Binding a protein surface rich in lysine, glutamate and glutamine is an awkward chemical problem. These side chains are flexible and well hydrated, so an antibody must replace the water it strips from their tips while finding some nonpolar surface to lean on. The target here, an inosine/xanthosine triphosphatase from Lacihabitans soyangensis (possibly just one domain of it), had many of them, and the binder was an antibody Fv. All structures and binding changes came from computational prediction, not from the lab.

Target sequence: MMKRVIVASKNPVKVKATQIGFESMFDQQKFVFEGVEVGSGVSDQPMGDEETFNGAYNRAVKAREQFSNADFWVGIEGGNIAHNPTEMEAMAWIVVLNQTKMGKARTAGFFLPKKCLVLK

Starting Fv: VH: EVKLVESGEGLVKPGGSLKLSCAASGFSFDDYEMSWVRQTPEKRLDWVAYIRRYTDSKYYADTVKGRFTISRDNARNTLYLQMSSLKSEDTAMYYCTRVVVEQGEEIFDVWGTGTTVTVSS VL: DIVMTQSQKFMSTSVGDRVSVTCKASQNINKYLAWYQQKSGQSPKVVIYSASTRFSGVPDRFTGSGSGTDFTLTISNVQSEDLAEYFCHQDYSDSQTFGGGTKLEIK

Folding the sequences together gives this model.
Amino acid sequence: MMKRVIVASKNPVKVKATQIGFESMFDQQKFVFEGVEVGSGVSDQPMGDEETFNGAYNRAVKAREQFSNADFWVGIEGGNIAHNPTEMEAMAWIVVLNQTKMGKARTAGFFLPKKCLVLK
Amino acid sequence: EVKLVESGEGLVKPGGSLKLSCAASGFSFDDYEMSWVRQTPEKRLDWVAYIRRYTDSKYYADTVKGRFTISRDNARNTLYLQMSSLKSEDTAMYYCTRVVVEQGEEIFDVWGTGTTVTVSS
Amino acid sequence: DIVMTQSQKFMSTSVGDRVSVTCKASQNINKYLAWYQQKSGQSPKVVIYSASTRFSGVPDRFTGSGSGTDFTLTISNVQSEDLAEYFCHQDYSDSQTFGGGTKLEIK
């Protein structure tokens, strides 16, 4: 039986990441992926780990509420963590919901070069 | 203009092989799932094969499994169907199709003009 | 495989009439039913998806109805350009299937 996955973003990069992740984990299962537009409830570029997670979570929950005829709802939010004035880490949170449970994962971060921090 | 153009038509004997191509233009090819659908001489439509965007996962109708291979070259905006161990039942007009997902349904929203495969002794 | 049955292979109608094309699925397919139109010498084009949603650019005179196993494509105020063969299609299962087609003709 096909499983239907709603990605809480129309952004092709986020849809692609979801497809790669699901098909790596469930190589014998066919999925239908559909990107949809929802709001996050956080800033366009979340700062800090908690705000980034809340953005991913809010997207997934809104997608589940608005597009209920599916099996999974995925929220993905990119964000930055300022560790000190000269070190900023870029990362993303991924939240996967089914009807009753949540899975979550955070990508490995990478530190932004000093040149990027100087540029406005 | 969104456009799909198939090529590779042929007359082959049973057991033979043939490779079809589909040139895509007017859209971002690598952002779409693609499919092959065939129409028999009796006008019956049969879904043949599907290839996912991004991951290139491949799915086949049972009647062609193990004999046909779908593939894509995103750099050339081209879809392929490698056919082998051909049977008379494979005689059809083969359409290249673009797939979109709406309300959880995979829809063939753009079709090519078709290319003919004839398998005859 | 899910068998999609269009019991009427041919239907005759006149311009301005109302006609209904039926499709029956061998099992419950929810709303995952599309209708494709194929005019003579042309490739198929999608008209309806999700049982009742018109594809972009499709005239209001085309309506789809049904869910589960019994589906209907209704064309009101038939025009000469509506002469075509109509195929239903299910995307409920991994193995997609089409109906056998219904050819609409004008008397």

Antibody residues carry H: for the heavy chain or L: for the light, and are numbered sequentially along each chain rather than by an antibody scheme. Unprefixed residues belong to the target. Each step was compared with the parent sequence, meaning the best design up to that point.

The first substitution was H:glycine 104 to phenylalanine, in CDR-H3. The starting Fv could not be placed on the target with confidence, so the glycine had no assignable contacts. Computationally, the variant bound less well than the parent sequence. It had no reliable placement either, leaving no contacts to explain the loss, and it was dropped.

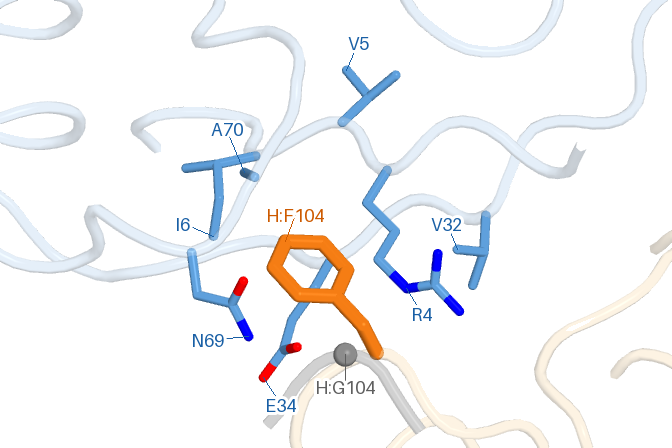
H:glycine 104 to phenylalanine, with the old residue in gray, the new side chain in orange and target residues, including Arg4, Ile6, Glu34 and Ala70, in blue. Here and below, any dashes link polar atoms that lie close in one sampled model; only those that persist from model to model count as bonds in the text.

Next came H:tyrosine 54 to alanine, in CDR-H2, where the tyrosine likewise had no known partner. The result was a predicted loss of affinity. The complex remained undefined, so what the ring had contributed could not be seen, and the tyrosine stayed.

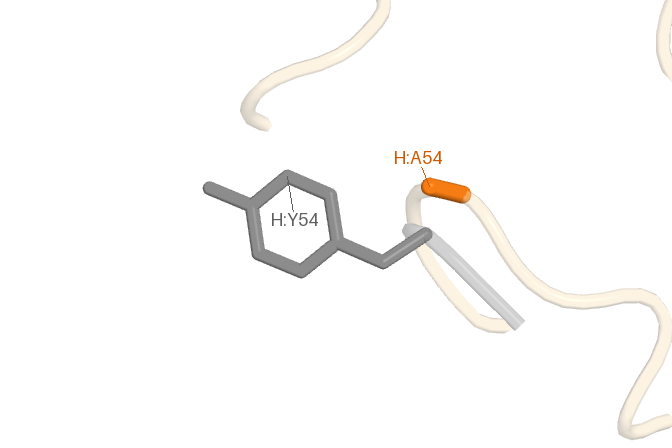
H:tyrosine 54 to alanine, with the old binder laid onto the new pose and no target residue near enough to draw.

In the same loop, H:arginine 52, also without assignable contacts, was changed to serine. This variant was predicted to bind far more avidly than the parent sequence. A defined complex now appeared, with H:Ser52 hydrogen-bonded to Glu23 on a target helix. An arginine might seem the natural partner for a glutamate, but it was probably too long for this spot, whereas a short hydroxyl could let the loop sit close to the helix. The serine was carried forward.

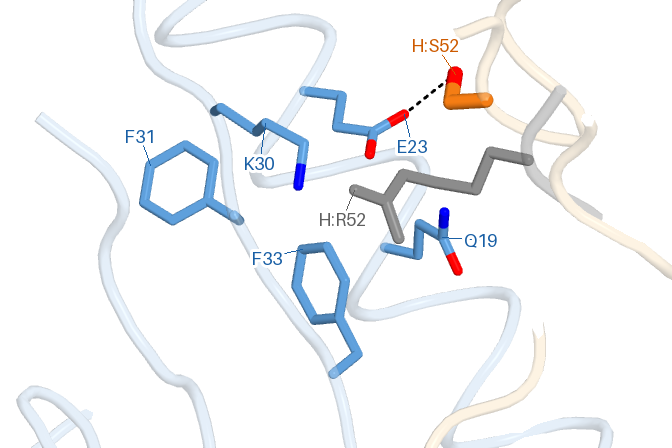
H:arginine 52 to serine, shown with Gln19, Glu23, Lys30, Phe31 and Phe33.

The next step took H:tyrosine 54 to asparagine. In the new parent sequence, the tyrosine lay against Lys16, Gln19 and Ile20 of that helix. The modelled binding was much weaker, and the Fv no longer had a dependable position. An aromatic ring can cover an isoleucine and the aliphatic stems of its neighbours, which a small amide presumably could not. The earlier alanine result pointed the same way, and the tyrosine was kept.

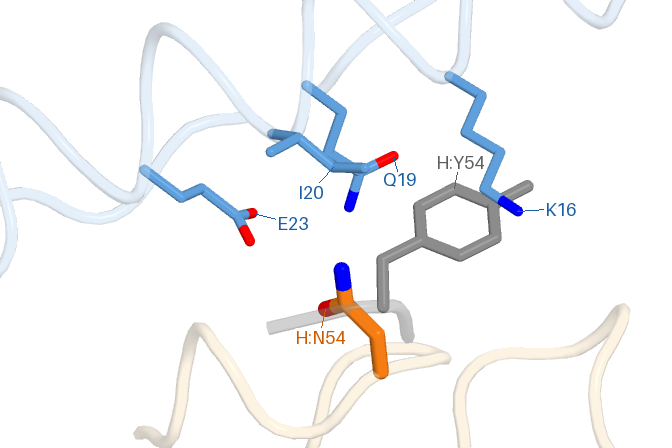
H:tyrosine 54 to asparagine, laid onto the earlier pose beside Lys16, Gln19, Ile20 and Glu23.

H:serine 52, the hydrogen-bond partner of Glu23, was then changed to glycine. Swapped into the parent sequence, glycine severely impaired predicted binding and left the docking uncertain. Relieving the arginine's bulk was therefore unlikely to be the whole story. The hydroxyl itself seemed to matter, although glycine may also have loosened the loop. Serine remained.

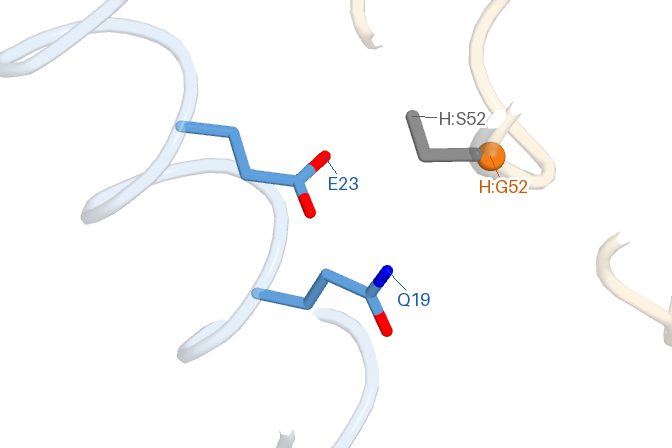
H:serine 52 to glycine, laid onto the earlier pose beside Gln19 and Glu23.

Another CDR-H2 substitution, H:tyrosine 50 to arginine, replaced a ring that rested on Lys30 in a target loop. Computationally, this binder compared very unfavorably with the parent sequence. No credible complex was found, but putting a positive charge against a lysine was a plausible cause, and the change was discarded.

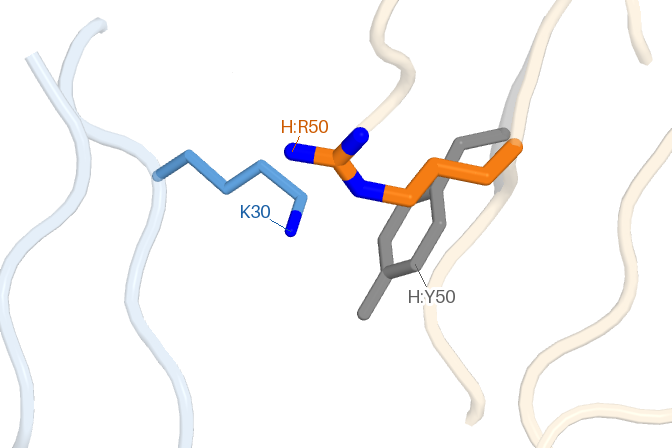
H:tyrosine 50 to arginine, laid onto the earlier pose beside Lys30.

In CDR-H3, H:valine 101 to tyrosine altered a side chain that packed against Val32 on a target strand. It gave a large predicted drop in affinity, again without a settled binding mode. Two valines make a compact hydrophobic contact, and there was probably no room for a phenol ring. The valine was retained.

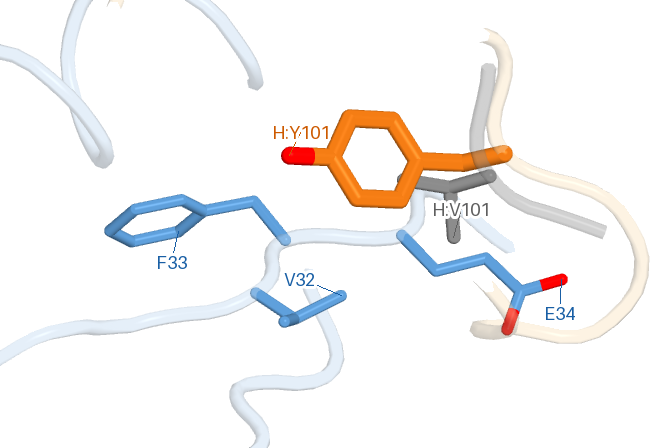
H:valine 101 to tyrosine, laid onto the earlier pose beside Val32, Phe33 and Glu34.

The following step was H:glutamate 33 to glutamine, in CDR-H1. The glutamate hydrogen-bonded to Gln19 but also sat near the like charge of Glu23. The variant was expected to bind far less avidly than the parent sequence, and its placement became unreliable. Removing an apparent repulsion had not helped. The carboxylate may have been the better acceptor for Gln19, or its charge may have been useful with Lys30 in the neighbourhood. Glutamate stayed.

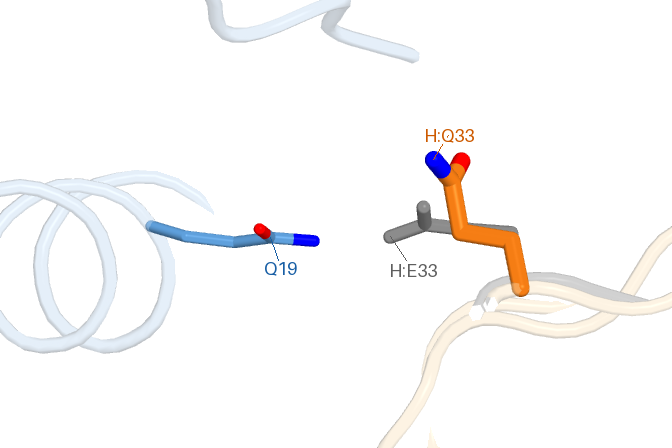
H:glutamate 33 to glutamine, laid onto the earlier pose beside Gln19.

H:tyrosine 50, still lying on Lys30, was next changed to isoleucine. The model put binding on par with the parent sequence. Isoleucine packed on Lys30 too, while H:Glu33 gained a salt bridge to that lysine and H:Ser52 a hydrogen bond to Gln19. Against this, H:Tyr59 lost its bond to the Gln29 backbone. Taken with the arginine result, this suggested that the position needed uncharged packing surface, not necessarily a ring. With no net gain, the tyrosine was kept.

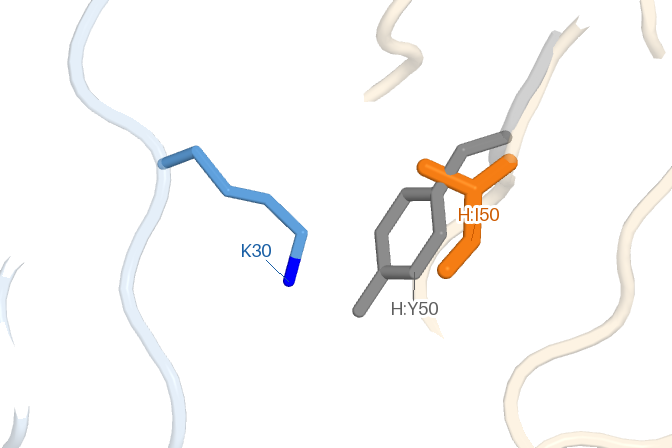
H:tyrosine 50 to isoleucine, shown with Lys30.

On the light chain, L:aspartate 94 to threonine changed a CDR-L3 residue that touched Met1, Met2 and Lys30. This substitution boosted predicted binding. The threonine contacted only Lys30, and H:Tyr59 picked up a hydrogen bond to that lysine's backbone. The aspartate had formed no salt bridge, so it may have been paying to shed water beside two methionines for little return. The neutral threonine entered the parent sequence.

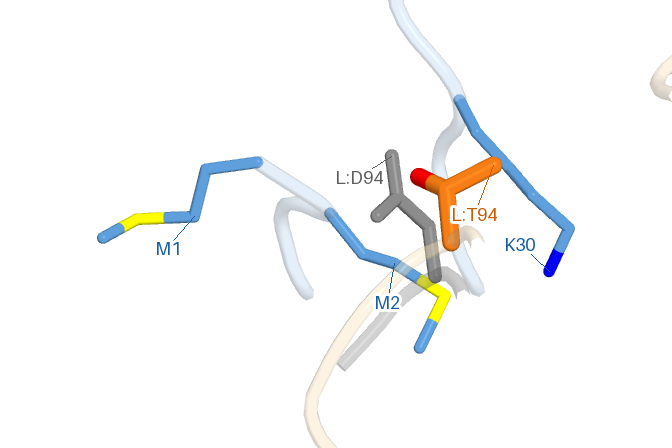
L:aspartate 94 to threonine, shown with Met1, Met2 and Lys30.

Three CDR-H3 substitutions were then made together: H:glycine 104 to leucine, H:glutamate 105 to glutamine and H:glutamate 106 to glutamine. The glycine's backbone hydrogen-bonded to Arg4 and Glu34, H:Glu105 only grazed Arg4, and H:Glu106 formed a salt bridge with Lys30 and packed on Val32. Computationally, the triple variant bound better than the parent sequence, and all three changes were carried forward.

H:Leu104 preserved the backbone bonds and added packing against Arg4, Ile6 and Ala70. H:Gln105 remained marginal, and H:Gln106 traded the salt bridge for a hydrogen bond while staying on Val32. Elsewhere, H:Ser52 reached Gln19 and L:Asp91 touched Met2, but H:Glu102 came close to the like-charged Glu34, H:Val101 lost contact with Glu34, and L:Tyr32 lost a hydrogen bond to Arg4. Covering a nonpolar patch with leucine was an attractive explanation, though no substitution was tested alone. Phenylalanine here had been unfavorable, but in an Fv with no defined pose, so it could not settle how much bulk the patch accepted.

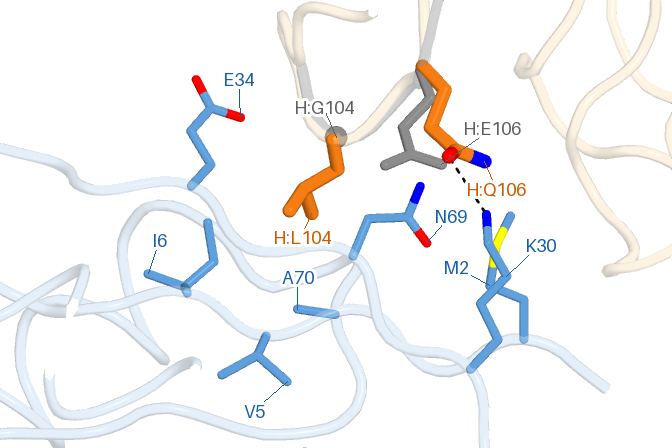
H:glycine 104 to leucine and H:glutamate 106 to glutamine, shown with target residues including Ile6, Lys30, Glu34 and Ala70.

H:glutamate 33, still bonded to Gln19, was then changed to histidine. Predicted affinity fell sharply. The histidine hardly reached Gln19, and the disturbance spread into CDR-H2: H:Ser52 lost its bond to Glu23, H:Arg53 its bond to Gln19, and H:Tyr54 its packing on Ile20. A new bond from H:Ser57 to Glu23 did not compensate. With both amide and imidazole disfavored, the carboxylate appeared to help hold these loops in register on the helix, and it was retained.

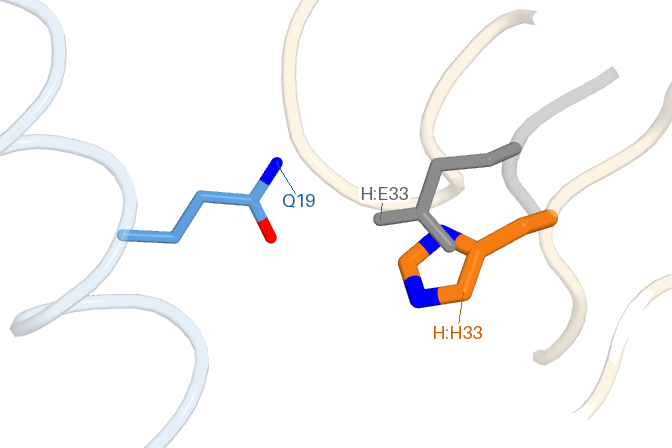
H:glutamate 33 to histidine, shown with Gln19.

Another step combined H:tyrosine 59 to leucine, L:aspartate 91 to leucine and L:threonine 94 to arginine. H:Tyr59, in CDR-H2, packed on Lys30 and hydrogen-bonded to the backbone of Gln29 and Lys30. L:Asp91, in CDR-L3, touched Met2 and held Arg4 through both a salt bridge and a backbone hydrogen bond, while L:Thr94 lay against Lys30. The variant was predicted to bind far less avidly than the parent sequence.

H:Leu59 kept only the packing, L:Leu91 kept only the backbone bond, and L:Arg94 merely brushed Met2, Gln28 and Lys30. Lost polar anchors and a positive charge near Lys30 could each have contributed, but their effects could not be separated. None of the three was adopted.

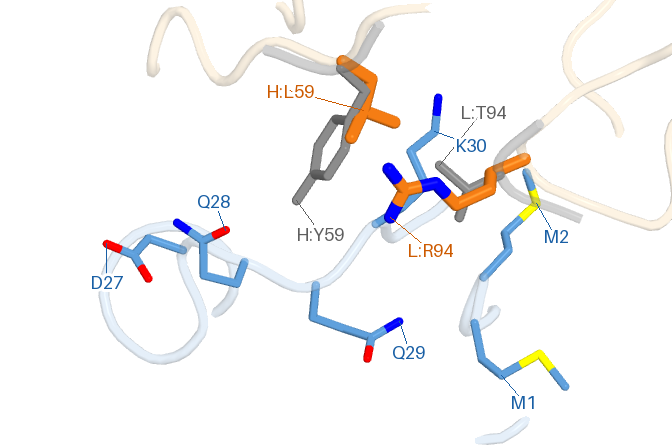
H:tyrosine 59 to leucine and L:threonine 94 to arginine, shown with target residues including Met2, Gln28, Gln29 and Lys30.

H:aspartate 56 to glycine removed a CDR-H2 side chain that made no persistent contact with the target. The computed binding was about equal to that of the parent sequence. Glycine made no steady contact either. The H:Ser52 bond to Gln19 disappeared, as did the packing of L:Asp91 on Met2 and L:Tyr92 on Met1, which suggested that these were secondary interactions. The aspartate stayed.

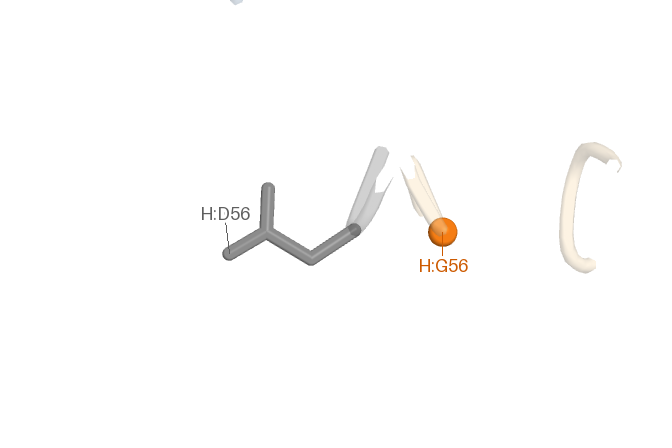
H:aspartate 56 to glycine, with no target residue near enough to draw.

The best design overall was thus the one from the triple CDR-H3 step, carrying H:Ser52, H:Leu104, H:Gln105, H:Gln106 and L:Thr94. It had a confidently modelled interface and was predicted to bind far better than the starting Fv.

Final Fv: VH: EVKLVESGEGLVKPGGSLKLSCAASGFSFDDYEMSWVRQTPEKRLDWVAYISRYTDSKYYADTVKGRFTISRDNARNTLYLQMSSLKSEDTAMYYCTRVVVEQLQQIFDVWGTGTTVTVSS VL: DIVMTQSQKFMSTSVGDRVSVTCKASQNINKYLAWYQQKSGQSPKVVIYSASTRFSGVPDRFTGSGSGTDFTLTISNVQSEDLAEYFCHQDYSTSQTFGGGTKLEIK

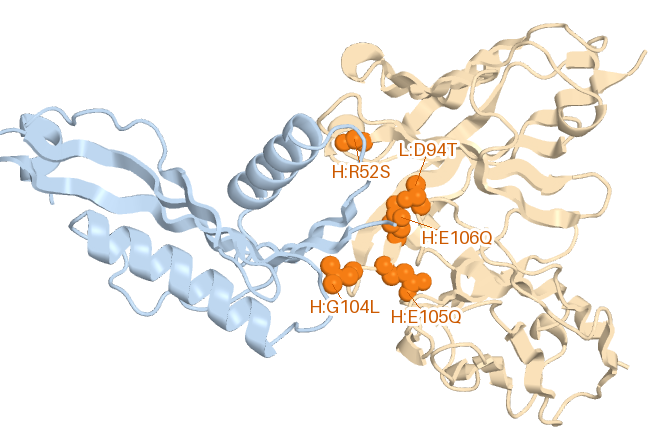
The final complex, with the target in pale blue, the binder in pale orange and the side chains that differ from the start as orange spheres.

On the helix, the predictions favored precise polar partners for Gln19 and Glu23: a carboxylate at H:33 and a small hydroxyl at H:52, supported by hydrogen bonds from H:Arg53 and H:Thr55. They also favored a broad ring at H:54 over Lys16 and Ile20. Around Lys30 they favored uncharged packing, from tyrosine or isoleucine at H:50 and threonine at L:94. On the strands, they favored a compact hydrophobic residue at H:101 against Val32.

The best model also had CDR-H3 backbone bonds to Arg4 and Glu34, leucine at H:104 over Ile6 and Ala70, glutamine at H:106 and tyrosine at H:59 bonded to Lys30, and aspartate at L:91 paired with Arg4, although these side chains were assessed only in combinations. The changes to avoid, by these predictions, were arginine or glycine at H:52, replacing the H:33 carboxylate, shrinking H:54, a bulky ring at H:101, and positive charge next to Lys30.